The target was a bacterial peptide-methionine (S)-S-oxide reductase.

Target sequence: MTDNVSKFISILLLFQSTPLWADSAVMAAGDMWRAEIIYEAVPGVTRVEPGYVTPELKGNPDAEKRALRRQAVRIEYDPALVGYGDLLNIFWQLVDGNDGGGQYCNRGQAFAPALLPRDDFQWHLADISLTRWQALHGRASRVSLWPDSKFTPAPEMDNWAQRHPWRFGFYARRCGGWPLVLSPEL

Starting minibinder: MEEKLKRLPDADRKEFFDLYYKIKKKFIKEFDEADSDEGRKEAASEYLQAAAILFDELEERFR

Predicted structure:
Amino acid sequence: MTDNVSKFISILLLFQSTPLWADSAVMAAGDMWRAEIIYEAVPGVTRVEPGYVTPELKGNPDAEKRALRRQAVRIEYDPALVGYGDLLNIFWQLVDGNDGGGQYCNRGQAFAPALLPRDDFQWHLADISLTRWQALHGRASRVSLWPDSKFTPAPEMDNWAQRHPWRFGFYARRCGGWPLVLSPEL
Amino acid sequence: MEEKLKRLPDADRKEFFDLYYKIKKKFIKEFDEADSDEGRKEAASEYLQAAAILFDELEERFR
């Protein structure tokens, strides 16, 4: 009896630990402030961490990788309540897919949008979402798809918009890009 | 959809993505070869229809 329970628990833990990286997502949606607030409001999202992402470029010095870094969020979620595909739908509502030089008032490469799958399954879904966007808009998107990237948390930026409501309110009112009411079923 | 993809046997999930990739390759080829906006719209419409059929087939397996 005890061995059967232990095997059952081990099977559940193995299943959960194998796609550990599939239970989190990383999105470079132009900035970490909007993305943090919006994704935190999604039912099934349990944690949103602001940070930076750098590409994994074979053979490149670390200084060049750091120069390509972008603002991003890491999203932890309950896959029974919300899927990576739903998080991608929200991504495309946050992001102007025609704009690779920043997003809205935030200009420059640090604010450029990117799809940042954490495993092969996420890569397929991200690729599908990008292809769908291009079909719907009749043009190539300026959003990058990086199959490999490193996320580095920036805890000093956590809850920035909540700690600076006047500055954020002014930005949201002036710059656009503050989204519609979002849900995973958009 | 994605929960259903994860529950497929490995061979069936591979077949799903192989079919999707064929649809995407056809779209990209026809889109790049089009010489008018109308041709690009036709390629896009065919992609959207074919992808929707494939995704609907997946959904029906789990009804």
């Amino acid at each position: 009896m005890t061995d059967n329970v232990s095997k059952f628990i081990s099977i559940l833990l193995l299943f959960q630990s194998t796609p550990l990286w599939a239970d989190s997502a990383v999105m470079a949606a132009g900035d970490m402030w909007r993305a943090e607030i919006i994704y935190e409001a999604v039912p099934g999202v349990t944690r949103v961490e602001p940070g930076y992402v750098t590409p994994e470029l074979k053979g490149n010095p670390d200084a060049e990788k750091r120069a390509l870094r972008r603002q991003a969020v890491r999203i932890e979620y309950d896959p029974a309540l919300v899927g990576y595909g739903d998080l991608l739908n929200i991504f495309w509502q946050l992001v102007d897919g025609n704009d690779g030089g920043g997003q809205y008032c935030n200009r420059g490469q640090a604010f450029a949008p990117a799809l940042l799958p954490r495993d092969d399954f996420q890569w397929h879904l991200a690729d599908i979402s990008l292809t769908r966007w291009q079909a719907l808009h009749g043009r190539a998107s300026r959003v990058s798809l990086w199959p490999d990237s490193k996320f580095t948390p920036a805890p000093e930026m956590d809850n920035w918009a909540q700690r600076h409501p006047w500055r954020f309110g002014f930005y949201a009112r002036r710059c656009g890009g503050w989204p519609l009411v979002l849900s995973p079923e958009l | 959809m994605e929960e259903k993809l994860k529950r497929l046997p490995d061979a069936d999930r591979k077949e799903f993505f192989d079919l999707y990739y064929k649809i995407k390759k056809k779209f990209i080829k026809e889109f790049d070869e089009a010489d008018s906006d109308e041709g690009r719209k036709e390629a896009a419409s065919e992609y959207l229809q074919a992808a929707a059929i494939l995704f609907d087939e997946l959904e029906e397996r789990f009804r």

All structures and binding outcomes here were computed, and none has been measured.

The first step was Y20H/K41M. The binder's Tyr20, in helix 2, rested against target Ile128, while Lys41 in helix 3 had no lasting partner. When the pair was introduced, predicted binding declined sharply. No reliable bound arrangement emerged, and the loss could not be assigned to either substitution.

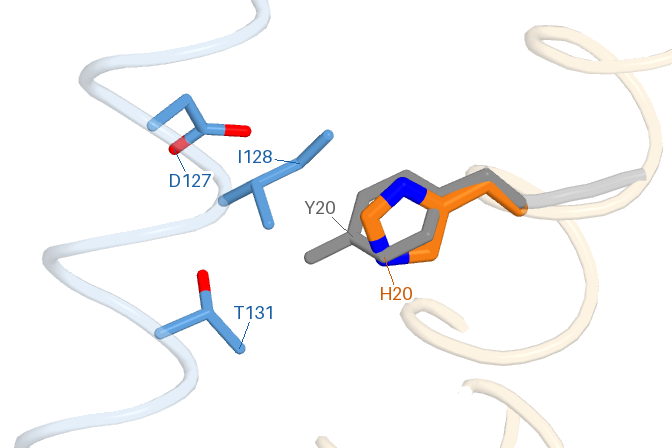
Y20H overlaid on the earlier pose near target Asp127, Ile128 and Thr131, with the old side chain gray, the new one orange and target residues blue. Here and below, any dashes link polar atoms that lie close in one sampled model; the text follows the consensus of the predictions, so the two can differ.

Next came F17L/A50D/A52N. The binder's Phe17, in helix 2, lay against target His124; the two helix 3 alanines made no regular contact. This variant was predicted to be far less able to bind, and its placement was uncertain. Leucine may have covered the histidine poorly, or the polar replacements may have unsettled helix 3.

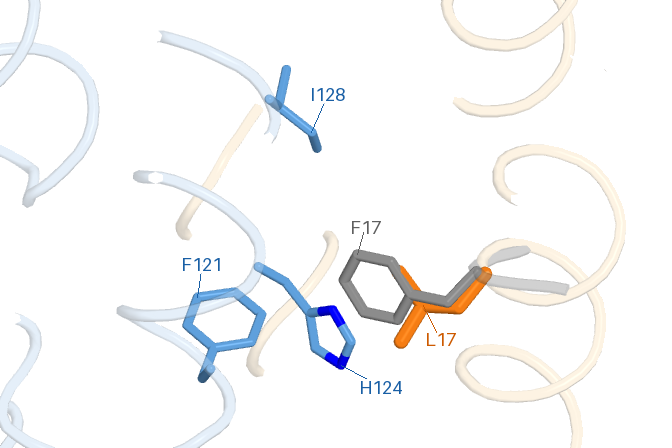
F17L superimposed on the earlier pose, with target Phe121, His124 and Ile128.

E2D/K24Q altered two charged binder residues. Glu2, in helix 1, nestled among target Gly83, Tyr84, Phe121 and Leu125 and hydrogen-bonded to the backbone of Tyr84 and Gly85. Lys24, in helix 2, formed a salt bridge with target Asp127 and touched Thr131. The computed verdict was severe impairment, with no dependable complex. Aspartate might fall short of those backbone groups, and neutral glutamine cannot make a salt bridge, so either could have been responsible.

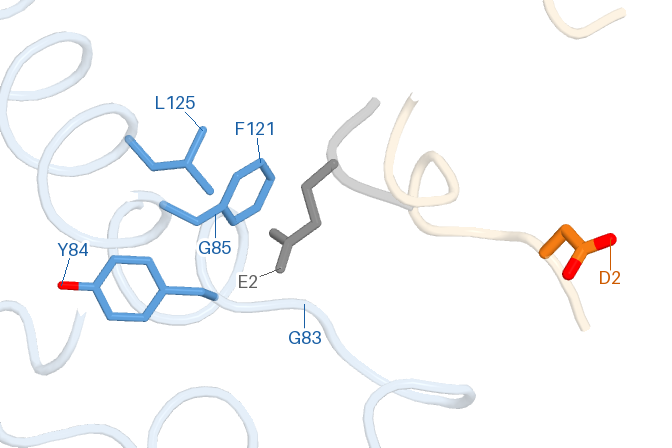
E2D on the earlier pose, among target Gly83, Tyr84, Gly85, Phe121 and Leu125.

F17L/K24H replaced the binder's partners for target His124 and Asp127 together. In the model, the pair strongly disfavored binding and left the binder without a well-defined position. Histidine is shorter than lysine and mostly uncharged, making it a doubtful partner for aspartate, though the leucine could also explain the loss.

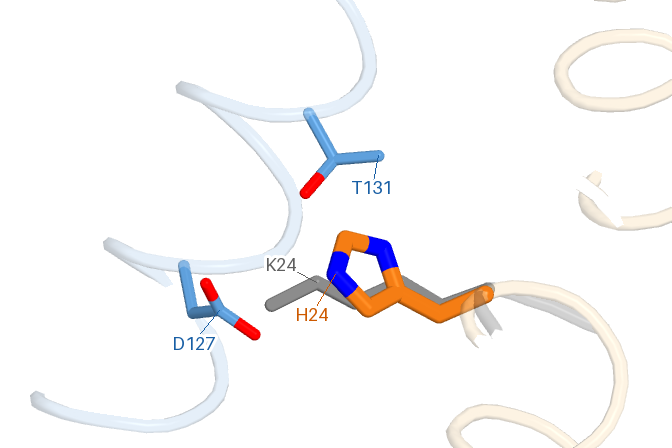
K24H overlaid on the earlier pose beside target Asp127 and Thr131.

F17L/A44S combined the same change opposite target His124 with one at binder Ala44, in helix 3, which touched target Ala135. With these in place, the target was expected to be engaged far worse than by the baseline, the best design so far. No trustworthy contacts could be read. Suspicion grew around the recurring leucine, although serine's hydroxyl might also have sat badly against a methyl group.

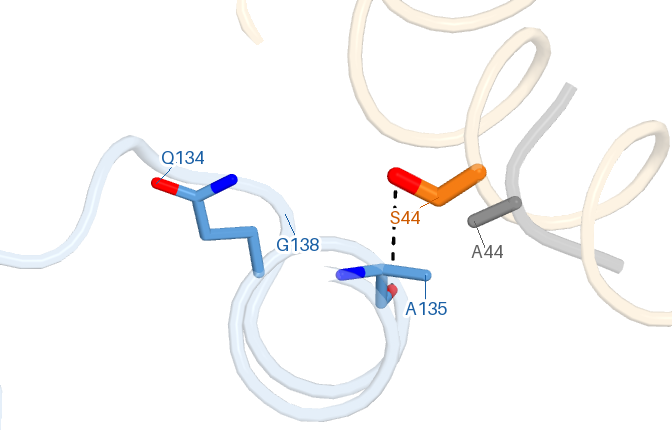
A44S near target Gln134, Ala135 and Gly138.

In K22E/Y47F, the binder's Lys22 in helix 2 had no stable target contact, whereas Tyr47 in helix 3 leaned on target Thr131 and Ala135. This variant was predicted to bind much more loosely, without a convincing docking. The tyrosine hydroxyl may have mattered, though it had no identified hydrogen bond to the target, or the charge reversal may have disturbed the binder itself.

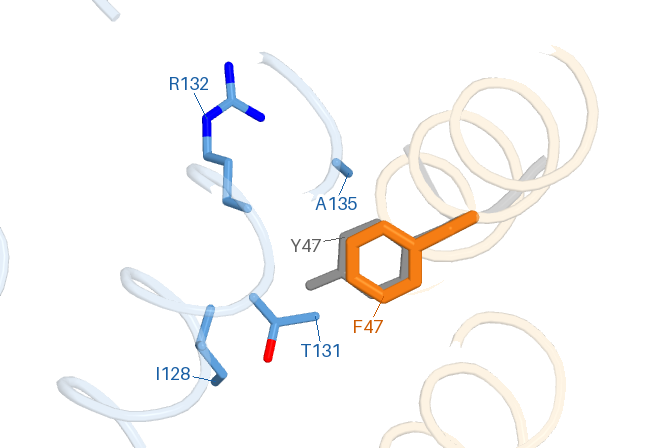
Y47F with target Ile128, Thr131, Arg132 and Ala135.

I28L changed a helix 2 residue of the binder that made no sustained contact with the target. When it was introduced, predicted binding held about steady. Leucine also stayed clear of the target, so this conservative exchange presumably had little to affect. The starting design remained the baseline.

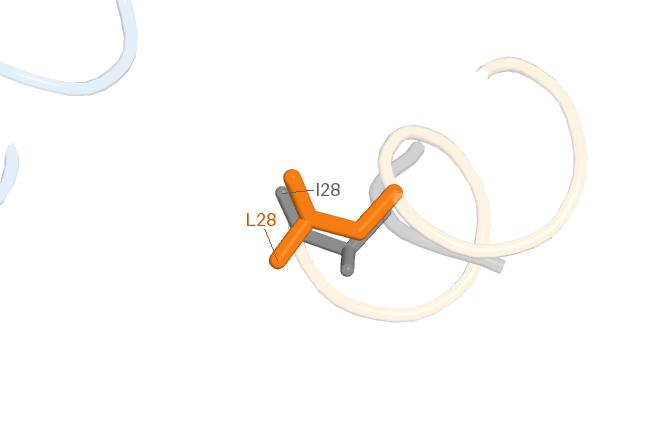
I28L, with no target residue near enough to be drawn.

R40G/K41M/A44G reworked the early part of binder helix 3, where Arg40 and Lys41 lacked steady partners and Ala44 met target Ala135. The variant was predicted to be better able to bind and became the baseline. Met41 now lay across target Leu136, His137 and Gly138, while Gly40 grazed Gly138 and Gly44 only brushed Ala135. The glycines may have made room for the flexible, nonpolar methionine to settle over the end of the target helix, but this step could not divide the credit.

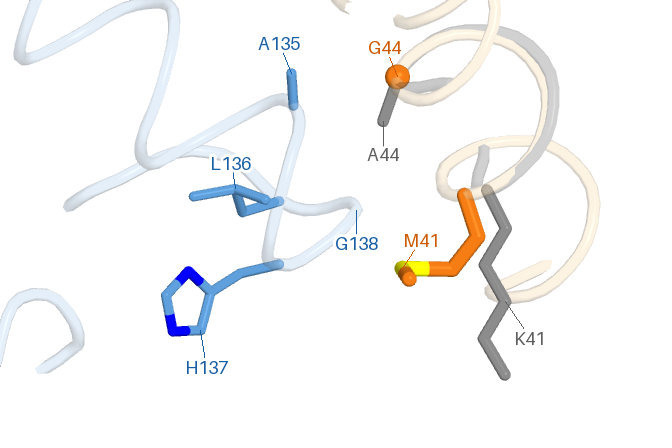
K41M and A44G, with the old binder overlaid on the new pose, beside target Ala135, Leu136, His137 and Gly138.

Y47H/E59F was built on that design. Both sites were in binder helix 3, Tyr47 facing target Thr131 and Ala135, and Glu59 lacking a consistent partner. The modelled verdict was heavy impairment, and no credible complex formed. A smaller, more polar ring may have covered the target helix less well, although the added phenylalanine could not be excluded as the cause.

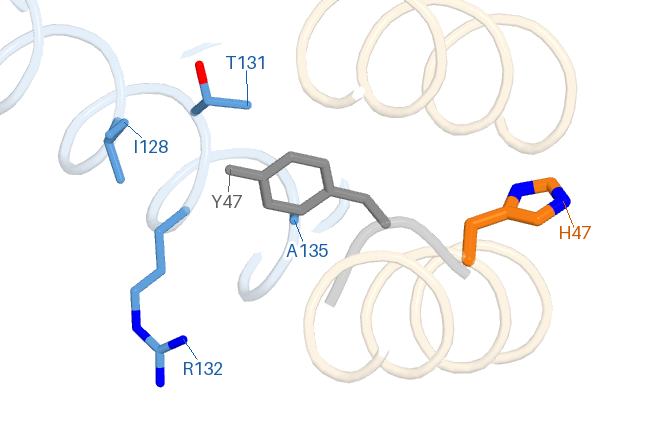
Y47H placed on the earlier pose, near target Ile128, Thr131, Arg132 and Ala135.

E59H changed only the binder's unengaged Glu59. It had a roughly neutral influence on predicted binding and was not kept. Histidine found no lasting partner either, suggesting that the glutamate's charge was dispensable.

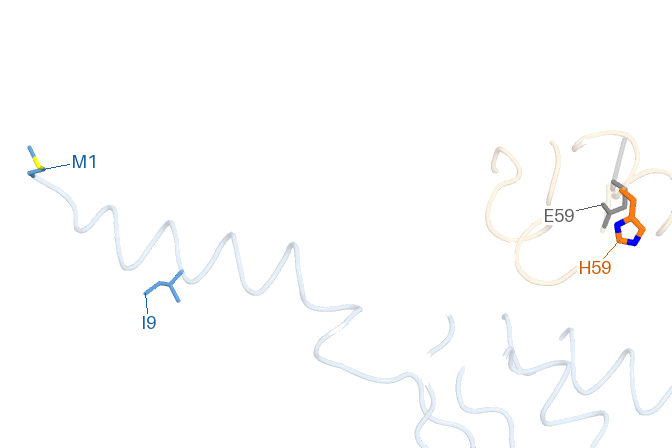
E59H with target Met1 and Ile9.

E3Q/F27M involved binder Glu3 in helix 1, which skimmed target Pro79, and Phe27 in helix 2, which in this baseline covered target Thr131, Gln134 and Ala135. With the pair in place, modelled engagement was far worse, and the binder could not be positioned reliably. Losing the broad, rigid ring seemed the likelier cause, given how marginal Glu3 was.

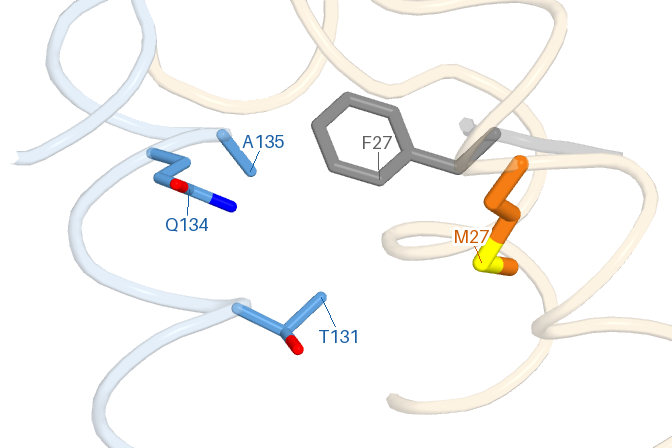
F27M overlaid on the earlier pose against target Thr131, Gln134 and Ala135.

E3Y/F27I revisited the same binder sites, by target Pro79 and the Thr131 to Ala135 stretch. It was predicted to bind far more loosely, again with no settled arrangement. Isoleucine keeps the hydrophobicity but lacks the flat face and reach of phenylalanine. That suggested shape mattered at 27, though position 3 had changed both times.

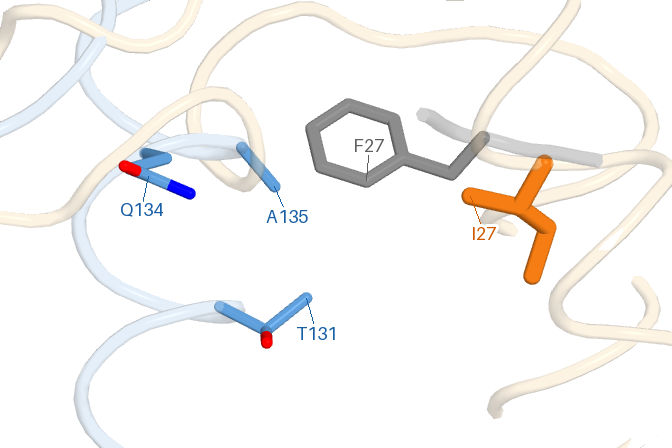
F27I on the earlier pose, facing target Thr131, Gln134 and Ala135.

G44A restored the original alanine where the binder's glycine only brushed target Ala135. When it was introduced, predicted binding declined, so Gly44 stayed. Ala44 did pack against Ala135, and binder Lys24 regained its contact with target Thr131, but more contact did not make a better design. This single substitution showed that glycine was preferred in this background, perhaps because even a methyl group held the helices slightly apart.

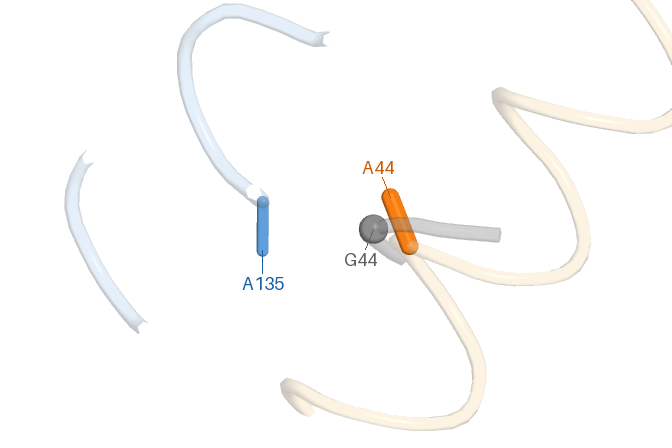
G44A opposite target Ala135.

K24Y/F27N/G40L replaced the binder's salt bridge to target Asp127, its ring over Thr131, Gln134 and Ala135, and its glycine beside Gly138. The variant was computed to be far less able to bind, with no dependable placement. Lost charge, lost nonpolar surface and added bulk were all plausible causes.

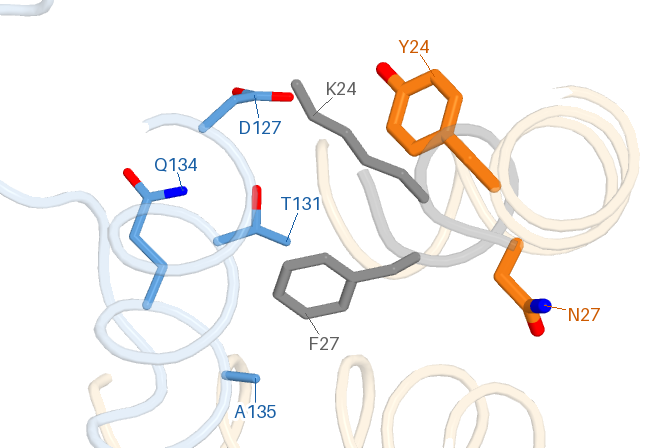
K24Y and F27N superimposed on the earlier pose, with target Asp127, Thr131, Gln134 and Ala135.

F17L/Y21F/E60T again changed the binder residue over target His124. In this baseline, binder Tyr21 in helix 2 lay against target Trp123 and His124 and hydrogen-bonded to His124 and Asp127; Glu60 in helix 3 had no steady partner. The predicted verdict was severe impairment, and the docking was unresolved. Phenylalanine could not make the hydroxyl's bonds, but F17L had also accompanied a large loss every time it appeared.

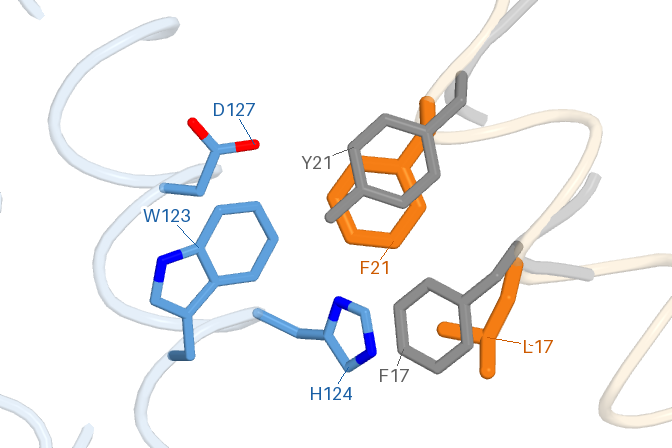
Y21F and F17L overlaid on the earlier pose near target Trp123, His124 and Asp127.

Y20H/E46R changed the binder's ring against target Ile128 and a helix 3 glutamate with no regular target contact. The pair favored binding in the model and became the baseline. His20 still touched Ile128, and Arg46 remained unengaged. Binder Arg13 and Phe17 gained contact with target Phe121, and Lys24 packed against Asp127, while Tyr21 lost its packing on His124 and its hydrogen bonds to His124 and Asp127. Helix 2 appeared to have reseated, and those bonds were evidently not essential. Neither substitution could take sole credit. Since Y20H and K41M had fared badly together in the starting design, their effect seemed to depend on the surrounding sequence, in a way the contacts did not explain.

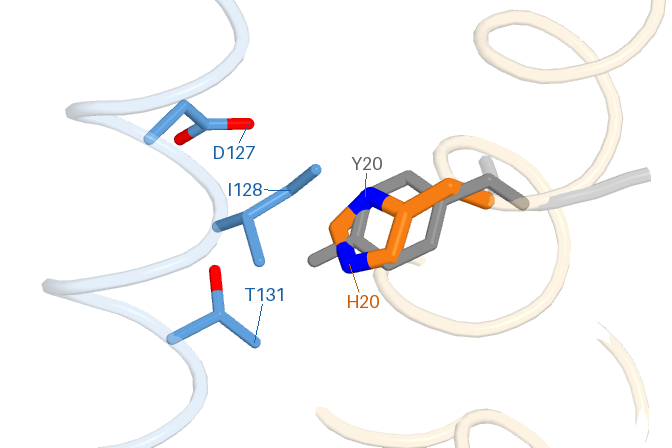
Y20H beside target Asp127, Ile128 and Thr131.

F31L changed a binder helix 2 residue that lay on the target loop at Gly138, Arg139 and Ala140. With it in place, the target was predicted to be engaged better, and the substitution was carried forward. Leu31 kept Gly138 and Arg139 but gave up Ala140, while binder Met41 renewed its packing on target Leu136. The smaller nonpolar side chain may have let this end of the binder sit more snugly.

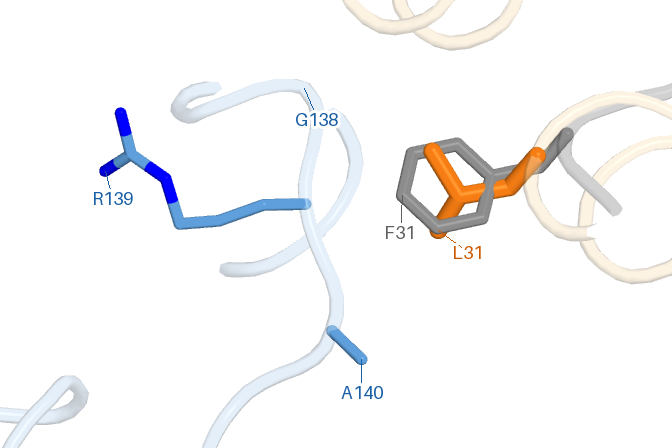
F31L against target Gly138, Arg139 and Ala140.

F17K/L31D/M41S replaced three hydrophobic binder residues: Phe17 on target Phe121 and His124, Leu31 on Gly138 and Arg139, and Met41 on Leu136 through Gly138. The variant was predicted to bind much more loosely and had no reliable bound structure. Stripping nonpolar surface from both ends of the interface probably outweighed any attraction between the new aspartate and target Arg139.

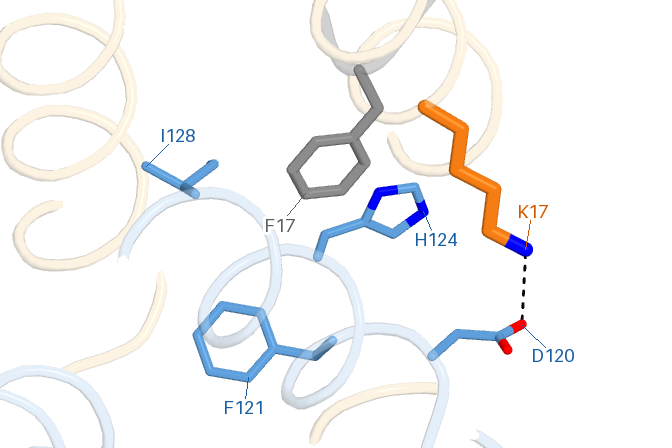
F17K with target Asp120, Phe121, His124 and Ile128.

The best design overall was therefore the one reached with F31L, carrying Y20H/F31L/R40G/K41M/A44G/E46R. It was predicted to bind far better than the starting design, with a confidently modelled interface.

Its sequence: MEEKLKRLPDADRKEFFDLHYKIKKKFIKELDEADSDEGGMEAGSRYLQAAAILFDELEERFR

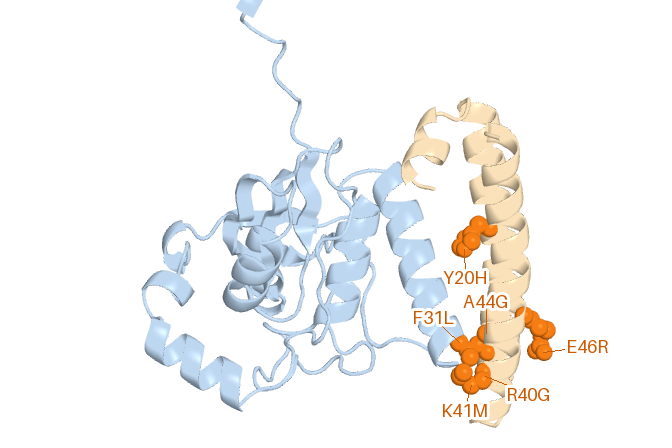
The whole final complex, with the target pale blue, the binder pale orange and the side chains that differ from the start as orange spheres.

The predictions favored a largely nonpolar binder face along the target helix from Phe121 to His137, held by two polar anchors: binder Glu2 reaching the backbone of target Tyr84 and Gly85, and Lys24 pairing with target Asp127. Binder Leu5, Lys6, Arg13 and Phe17 gathered around target Phe121, with Phe17 also covering His124 and His20 meeting Ile128. Further along, binder Phe27 and Tyr47 lay over target Thr131 and Ala135, and Leu48 over Ala135 and Leu136. Every variant that altered binder position 2, 17, 24, 27 or 47 fared far worse, so those side chains looked worth keeping, though none was tested alone.

Where the target helix gave way to a loop, the predictions favored a compact fit. Single substitutions supported leucine over phenylalanine at binder position 31 and glycine over alanine at 44, while Met41, Gly40, His20 and Arg46 had support only in combination. The models argued against shortening or neutralizing the anchors, giving up the rings at 17, 27 and 47, making the hydrophobic contacts polar, or adding bulk opposite target Ala135 at position 44 simply to gain a contact.